Substitutions in a nanobody designed against Xylaria adenylate kinase

The target was adenylate kinase from Xylaria.

Target sequence: MPSSEPETGKFAVIGVLGGPGSGKGTQCRLLAQMFKLEHISIGDVLREELKREGSAYAPIIEENMRAGTVGPKEITVAILKSHMLEASREGMDLFILDGFPRNLEQAQFFEETVAQIEFLIVLECPDAVLVDRLLPRERFDDNLENINKRIRTFRTTTSQVIDLFRMRGKVKTVNADNTIDVVHQQVVEILKSRQGGLKEAGRRETLE

Starting nanobody, numbered sequentially along the chain: EVQLVESGGGLVQAGGSLRLSCVASGITISNSFMAWYRQPPGNERDWVATISDDGITYADSVKGRFTVSRDNAKNTLYLQMNSLEPEDTATYYCWDVFNDIWGQGTLVTVSS

This is the structural model for those sequences.
Amino acid sequence: MPSSEPETGKFAVIGVLGGPGSGKGTQCRLLAQMFKLEHISIGDVLREELKREGSAYAPIIEENMRAGTVGPKEITVAILKSHMLEASREGMDLFILDGFPRNLEQAQFFEETVAQIEFLIVLECPDAVLVDRLLPRERFDDNLENINKRIRTFRTTTSQVIDLFRMRGKVKTVNADNTIDVVHQQVVEILKSRQGGLKEAGRRETLE
Amino acid sequence: EVQLVESGGGLVQAGGSLRLSCVASGITISNSFMAWYRQPPGNERDWVATISDDGITYADSVKGRFTVSRDNAKNTLYLQMNSLEPEDTATYYCWDVFNDIWGQGTLVTVSS
């Protein structure tokens, strides 16, 4: 069977979605500590780009924010692709995209231009648990309303993309109403069960 | 391979007009998120405008004077510049935003 393929077409990509308070960032970091994979937080790379000296993307992002327009999928995916290519040059071929895709347009454009998303890991919590994790103790009524709004915003913005991937059989749901360690074990089992290669992080190179 | 070639620059009197062209190969401009940038002599690059399937946006300094358009049959992006001022003097570049490909630029000089 032929084994030669283009660099970008060979990326193994997993998306991780979860509402505020679901622990998705923590789980992604733990996975990257354990396995040879690249954790890319979409929020972090966009914030980094806005701060990067000489960024040709930053003025456009800033203008979209000032005009109240939705951020363009082309910029988000271009920045993501750039980070993935950089990591690939350092030997990474498995990517965990933390907080991506956020909508159908991003998912479709990414799959057309970068790589297919192998599956989504969806960290699910009851709203009450998310509220309890997010609620500061000082002004309950004000904080509760804001927290419920954030949870609703997450659910309305991601539901279509999750439904699309679910129809393809490409959603792995994790019960995030558990301790960090229990959730971590569930996510590790998902990664170990996939059909692609999975390597330990910091694995010693052996000459034989 | 993607290539972008700007043309149409030159010397023009203040108040005059020029139309810049950006001819693309290796991409289809109608499906691309494109931008115009300019670099005044001795200065940083400034964003001028973007065009995508979501519409066109302009920097405040050029609104009402500059217009972006496309000719899909010629795979060409245009920048129509009217009411030119000396402050518009710069090398103008088109940019394929997703692929991060720049043209070589075309110089516009606006004399007073």
């Amino acid at each position: 069977m032929p084994s030669s393929e283009p660099e970008t077409g060979k990326f193994a990509v997993i998306g991780v979605l979860g509402g505020p308070g679901s622990g998705k960032g923590t789980q992604c970091r733990l996975l990257a500590q354990m396995f040879k994979l690249e954790h890319i937080s979409i929020g972090d790379v966009l914030r980094e780009e806005l701060k990067r000296e000489g960024s040709a993307y930053a003025p456009i992002i800033e203008e979209n924010m000032r005009a109240g327009t939705v951020g363009p999928k082309e910029i988000t995916v271009a920045i993501l692709k750039s980070h993935m290519l950089e990591a690939s040059r350092e030997g990474m071929d498995l990517f965990i995209l933390d907080g991506f895709p956020r909508n159908l347009e991003q998912a479709q454009f990414f799959e057309e231009t970068v790589a297919q998303i192998e599956f989504l890991i969806v960290l699910e919590c009851p709203d009450a648990v998310l509220v309890d994790r997010l609620l500061p103790r000082e002004r309950f009524d004000d904080n509760l309303e804001n927290i419920n709004k954030r949870i609703r915003t997450f659910r309305t913005t991601t539901s279509q993309v999750i439904d699309l991937f679910r129809m393809r059989g490409k959603v792995k749901t994790v019960n995030a109403d558990n301790t960090i360690d229990v959730v971590h074990q569930q996510v590790v089992e998902i990664l170990k069960s996939r059909q692609g290669g999975l390597k330990e992080a910091g694995r010693r190179e052996t000459l034989e | 391979e993607v290539q972008l070639v700007e043309s149409g620059g030159g010397l023009v009197q203040a108040g005059g007009s020029l139309r810049l062209s950006c001819v693309a190969s290796g991409i289809t401009i109608s499906n691309s998120f494109m931008a115009w940038y300019r670099q005044p002599p001795g200065n940083e690059r400034d964003w001028v405008a973007t065009i995508s399937d979501d519409g066109i946006t302009y920097a405040d300094s050029v609104k009402g004077r500059f217009t972006v358009s496309r000719d899909n049959a010629k795979n060409t992006l245009y920048l129509q510049m009217n009411s030119l001022e000396p402050e518009d003097t710069a090398t103008y570049y088109c940019w394929d935003v997703f692929n991060d490909i720049w043209g070589q630029g075309t110089l516009v000089t606006v004399s007073s």

All structures and effects described here were computed, and none was confirmed by experiment.

The first variant combined F98L and D100I in the nanobody's CDR3. Phe98 had packed against the target's Glu74, Val77, Ala78, Phe109 and Thr113, while Asp100 only grazed target Tyr57. Predicted affinity fell sharply, and no reliable binding pose emerged. Leucine may have filled the largely nonpolar site less well than a flat ring, but either substitution could have been responsible.

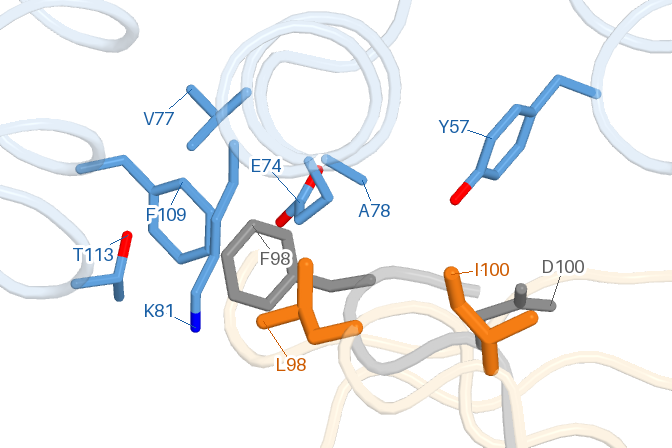
F98L and D100I near target Tyr57, Glu74, Phe109 and Thr113, with old side chains gray, new ones orange and target residues blue. These views use one predicted model apiece and draw its polar contacts as dashes; the text counts only contacts that most of the models share.

T57K changed a CDR2 threonine that had no persistent contact with the target. The substitution was predicted to boost binding, and the variant became the current lead. Lys57 just reached target Asn64. Elsewhere, nanobody Asp60 lost its salt bridge to target Arg66, and nanobody Glu44 approached the like-charged target Glu53, so the contacts did not explain the gain.

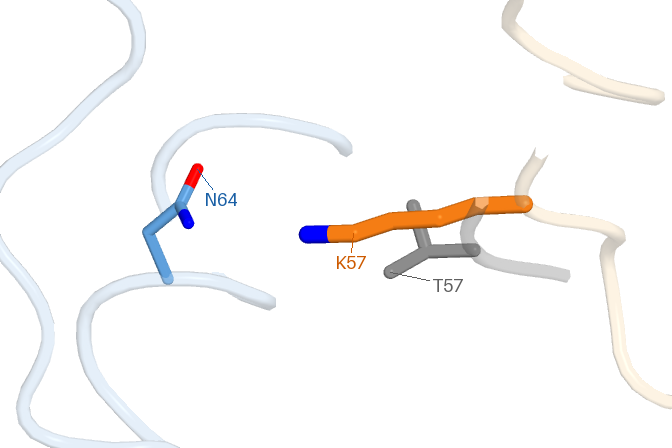
T57K beside target Asn64.

V97W, F98W and D100W placed three tryptophans in CDR3. Val97 had packed on target Tyr57 and Ile75 and hydrogen-bonded to Tyr57 through its backbone. Phe98 had occupied the site by target Phe109, and Asp100 had brushed Tyr57. The complex was predicted to be strongly destabilized and had no dependable pose. So much added bulk probably could not fit against the target's helices.

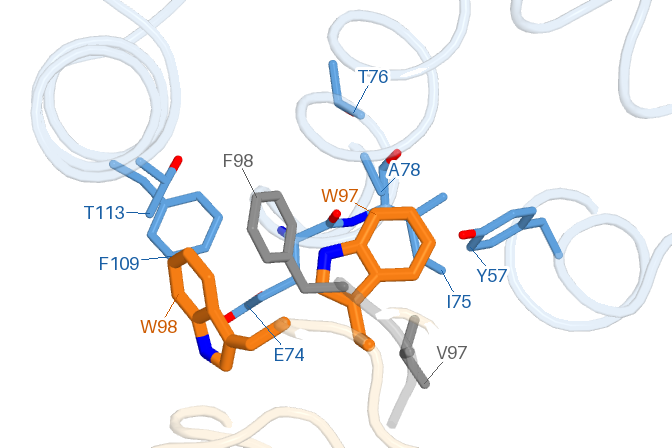
V97W and F98W overlaid on the lead's pose, near target Tyr57, Ile75 and Phe109.

F98Y added a single hydroxyl to the ring that lay against target Val77, Ala78 and Phe109. Predicted affinity fell steeply. Tyr98 kept the same packing partners and even formed a hydrogen bond to target Thr113, while nanobody Glu44 and Asp53 lost their close approaches to like charges. These contacts gave no reason for the loss. One possibility was that burying the hydroxyl cost more than its hydrogen bond repaid.

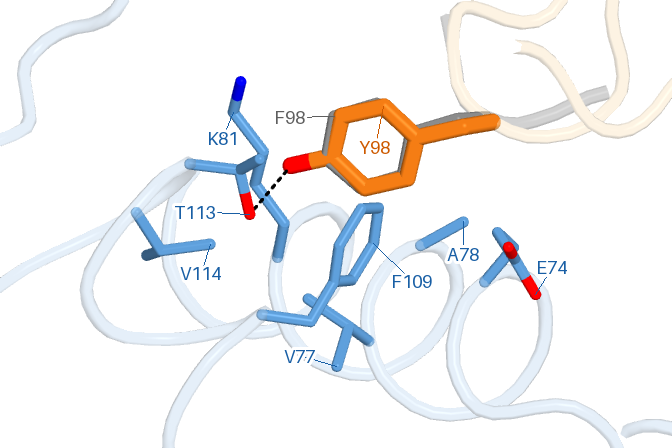
F98Y among target Val77, Ala78, Phe109 and Thr113.

The next variant carried F33H, T50Y and W95D. In CDR1, Phe33 had packed on target Ile60, Pro72 and Glu74. Thr50 in CDR2 had also touched Ile60, and Trp95 in CDR3 had rested on target Ala56 and Tyr57. Together the substitutions were predicted to diminish binding greatly, leaving the pose uncertain. Replacing two aromatic groups with more polar ones plausibly removed hydrophobic packing, although their separate effects were unknown.

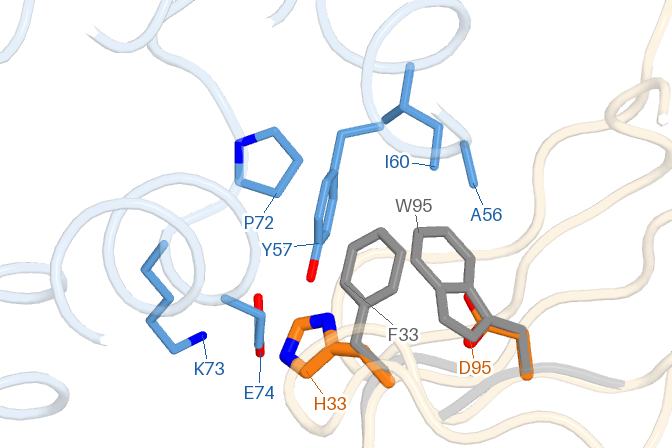
W95D and F33H overlaid on the lead's pose, near target Ala56, Tyr57, Ile60 and Pro72.

F33W and D53E enlarged two side chains while keeping their character. Phe33 had lain between target Ile60 and Pro72, and Asp53 in CDR2 had formed a salt bridge to target Lys73. A large drop in predicted affinity followed, with no trustworthy pose. The wider ring may have crowded its site, or the longer acid may have sat poorly beside Lys73 and Glu74.

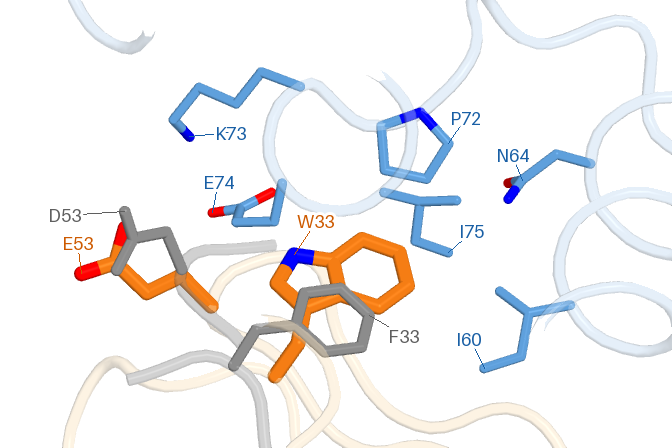
F33W and D53E near target Ile60, Pro72, Lys73 and Glu74.

F33I alone exchanged the ring touching target Ile60, Pro72 and Glu74 for a branched aliphatic group. This was predicted to destabilize the complex. Ile33 retained Pro72 and Glu74 and picked up Ile75, but lost Ile60. Hydrophobicity by itself therefore seemed insufficient, and the reach of the phenyl ring probably mattered.

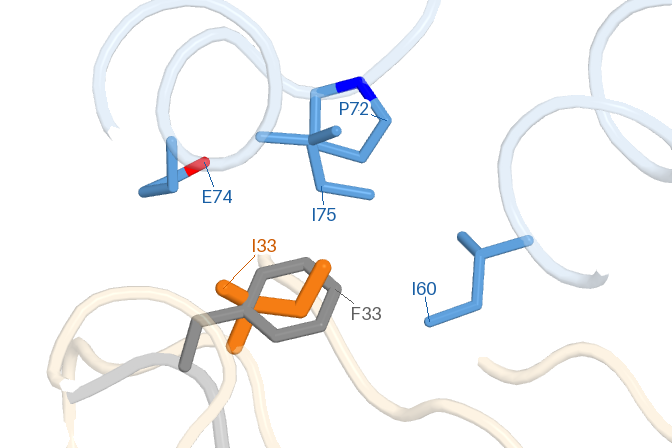
F33I with target Ile60, Pro72, Glu74 and Ile75.

Another variant joined F33H, K57S and V97W. These replaced the ring beside target Pro72, the lysine grazing target Asn64 and the valine against target Tyr57 and Ile75. Predicted affinity fell markedly, and the nanobody could not be placed with confidence. Both variants containing Trp97 had now fared badly, consistent with limited room there, though neither isolated that substitution.

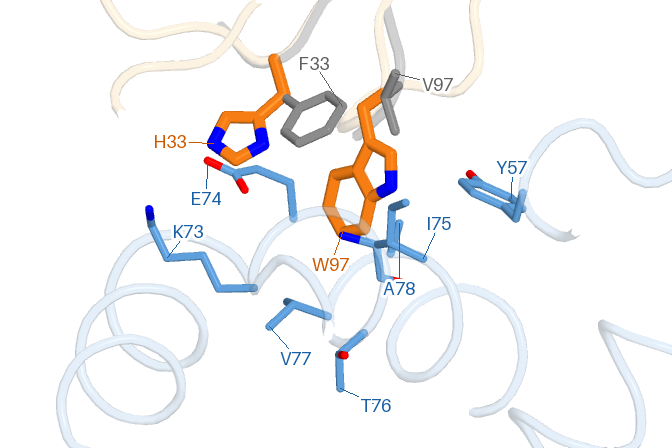
V97W and F33H overlaid on the lead's pose, near target Tyr57, Glu74 and Ile75.

F33I, F98M and D100Q altered both phenylalanines flanking target Glu74, along with the aspartate at the edge of target Tyr57. The combination was predicted to diminish binding severely and gave no reliable pose. The loss exceeded that of F33I alone, suggesting a further cost from flexible Met98, from Gln100 or from both.

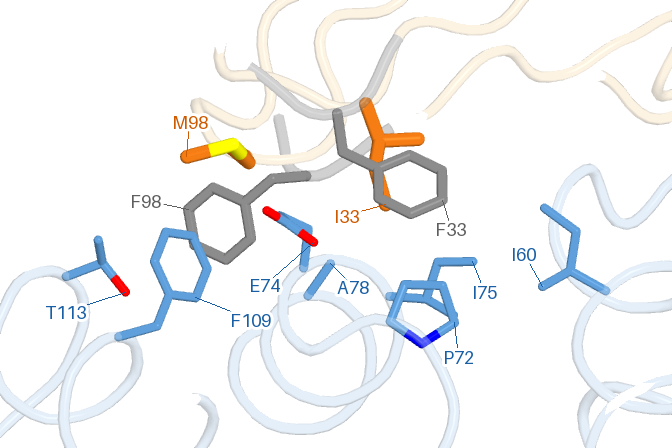
F98M and F33I near target Ile60, Pro72, Ala78 and Phe109.

F33R, K57Q and F98Y came next. Phe33 had covered target Ile60 and Pro72, Lys57 had lightly touched target Asn64, and Phe98 had met target Phe109 and Thr113. The predicted destabilization was large, and the pose was unresolved. F98Y had been very costly by itself, so the result said little about arginine or glutamine at the other positions.

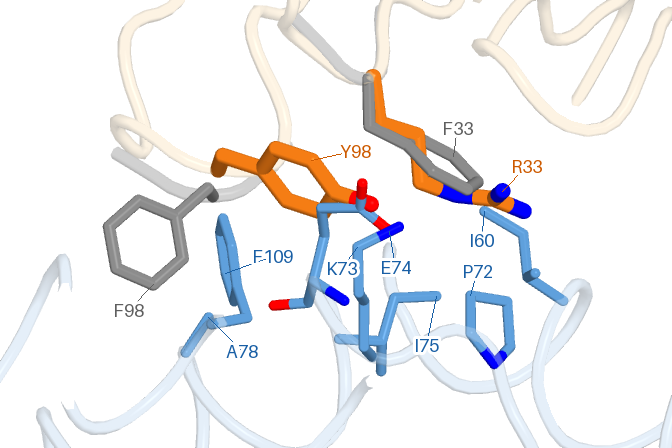
F98Y and F33R overlaid on the lead's pose, near target Ile60, Glu74 and Phe109.

V97A and D100N shortened the valine that packed on target Tyr57 and Ile75 and neutralized the aspartate that skimmed Tyr57. Predicted affinity rose sharply, and this variant, which retained Lys57, became the current lead. Ala97 gave up the valine's packing but kept the backbone hydrogen bond. Asn100 now packed on Tyr57, and nanobody Trp95 extended its contacts to target Ile60. A smaller residue and a neutral amide may have let CDR3 settle closer, but the credit belonged to the pair.

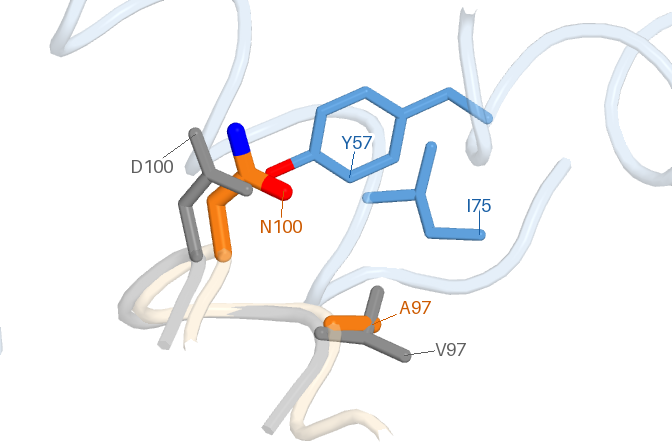
V97A and D100N beside target Tyr57 and Ile75.

I29V, T50N and N99R changed one position in each CDR. Ile29 and Asn99 had made no lasting target contact, whereas Thr50 had packed on target Ile60. The set was predicted to stabilize the complex, and all three substitutions passed into the current lead. Val29 and Arg99 still lacked steady contacts, and Asn50 only brushed Ile60. Nanobody Asp53 no longer sat close to target Glu74, which may have eased repulsion, but the gain could not be traced to one substitution.

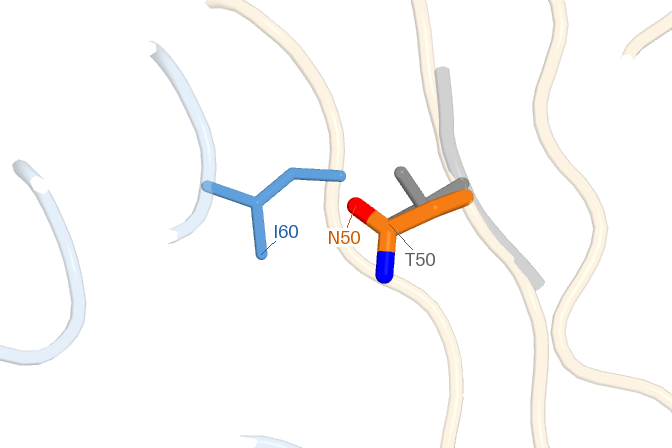
T50N beside target Ile60.

F33L, D54R and W95A were then combined. In the current lead, Phe33 had packed on target Ile60, Pro72, Glu74 and Ile75, and Trp95 on target Ala56, Tyr57 and Ile60. Asp54 in CDR2 had lain near the like-charged target Glu105. Predicted affinity fell drastically, and no credible pose remained. Removing both rings around Ile60 probably outweighed any benefit from reversing the charge.

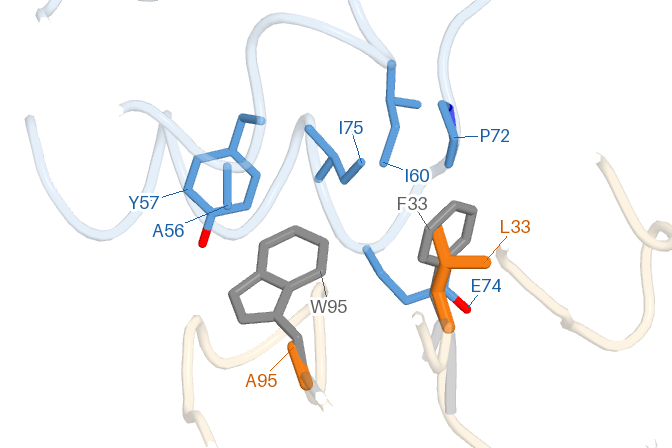
F33L and W95A overlaid on the lead's pose, near target Ala56, Tyr57, Ile60 and Pro72.

F33H and D54K again changed the ring spanning target Ile60 and Ile75 and the acid facing target Glu105. The pair was predicted to diminish binding. Lys54 formed a salt bridge with Glu105, but nanobody Asp53 also drew near that glutamate. His33 kept Pro72 and Glu74 while losing both isoleucines. As with F33I, the loss of Ile60 packing was a likely contributor, and the new salt bridge apparently did not compensate.

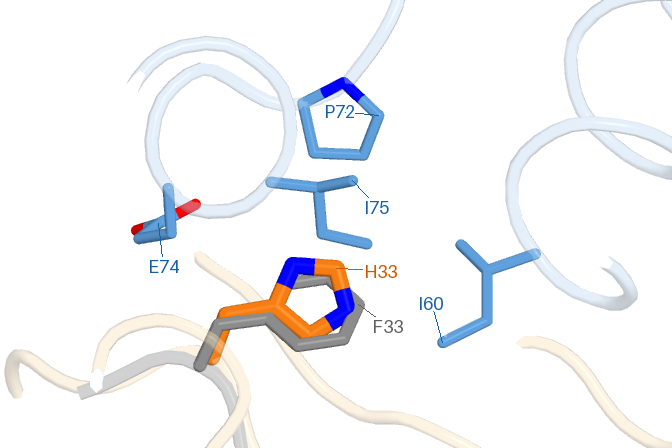
F33H with target Ile60, Pro72, Glu74 and Ile75.

N31K introduced a positive charge in CDR1, where Asn31 had made only glancing contact with target Glu74. Predicted affinity was essentially unchanged, and the current lead was kept. Lys31 touched Glu74 just as lightly and formed no salt bridge, perhaps because it remained mostly in solvent.

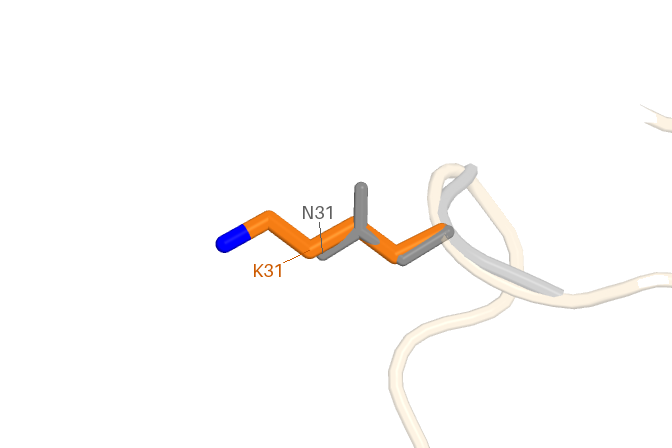
N31K, with no target residue close enough to be drawn.

The best design overall carried I29V, T50N, T57K, V97A, N99R and D100N. Its modelled interface was confident, and its predicted affinity was far above that of the starting nanobody.

Final sequence: EVQLVESGGGLVQAGGSLRLSCVASGITVSNSFMAWYRQPPGNERDWVANISDDGIKYADSVKGRFTVSRDNAKNTLYLQMNSLEPEDTATYYCWDAFRNIWGQGTLVTVSS

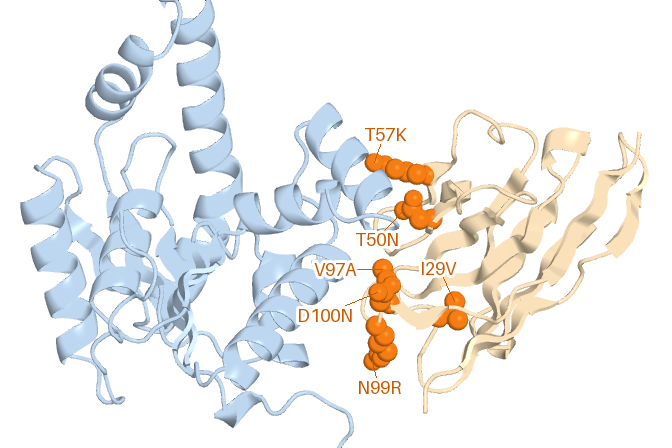
The final complex, with the target pale blue, the nanobody pale orange and the substituted side chains as orange spheres.

For this target, the predictions favored a binder that covered a largely nonpolar helical surface with closely fitted aromatic groups. Nanobody Phe98 occupied the site formed by target Val77, Ala78, Phe109 and Thr113, and Phe33 spanned target Ile60, Pro72, Glu74 and Ile75. Trp95 covered target Ala56, Tyr57 and Ile60. The framework contributed too: Tyr37 hydrogen-bonded to the backbone of target Ala56, Trp102 packed on that alanine, and Trp47 rested on target Pro59.

Around target Tyr57, the favored combination was a small residue at nanobody position 97, with its backbone hydrogen bond intact, and a neutral amide at position 100. The predictions argued against a hydroxyl on the ring at 98, an aliphatic side chain at 33, and combinations that crowded CDR3 or stripped away its aromatic groups. Added positive charge had mixed results, and an extra hydrogen bond or salt bridge was no assurance of stronger predicted binding.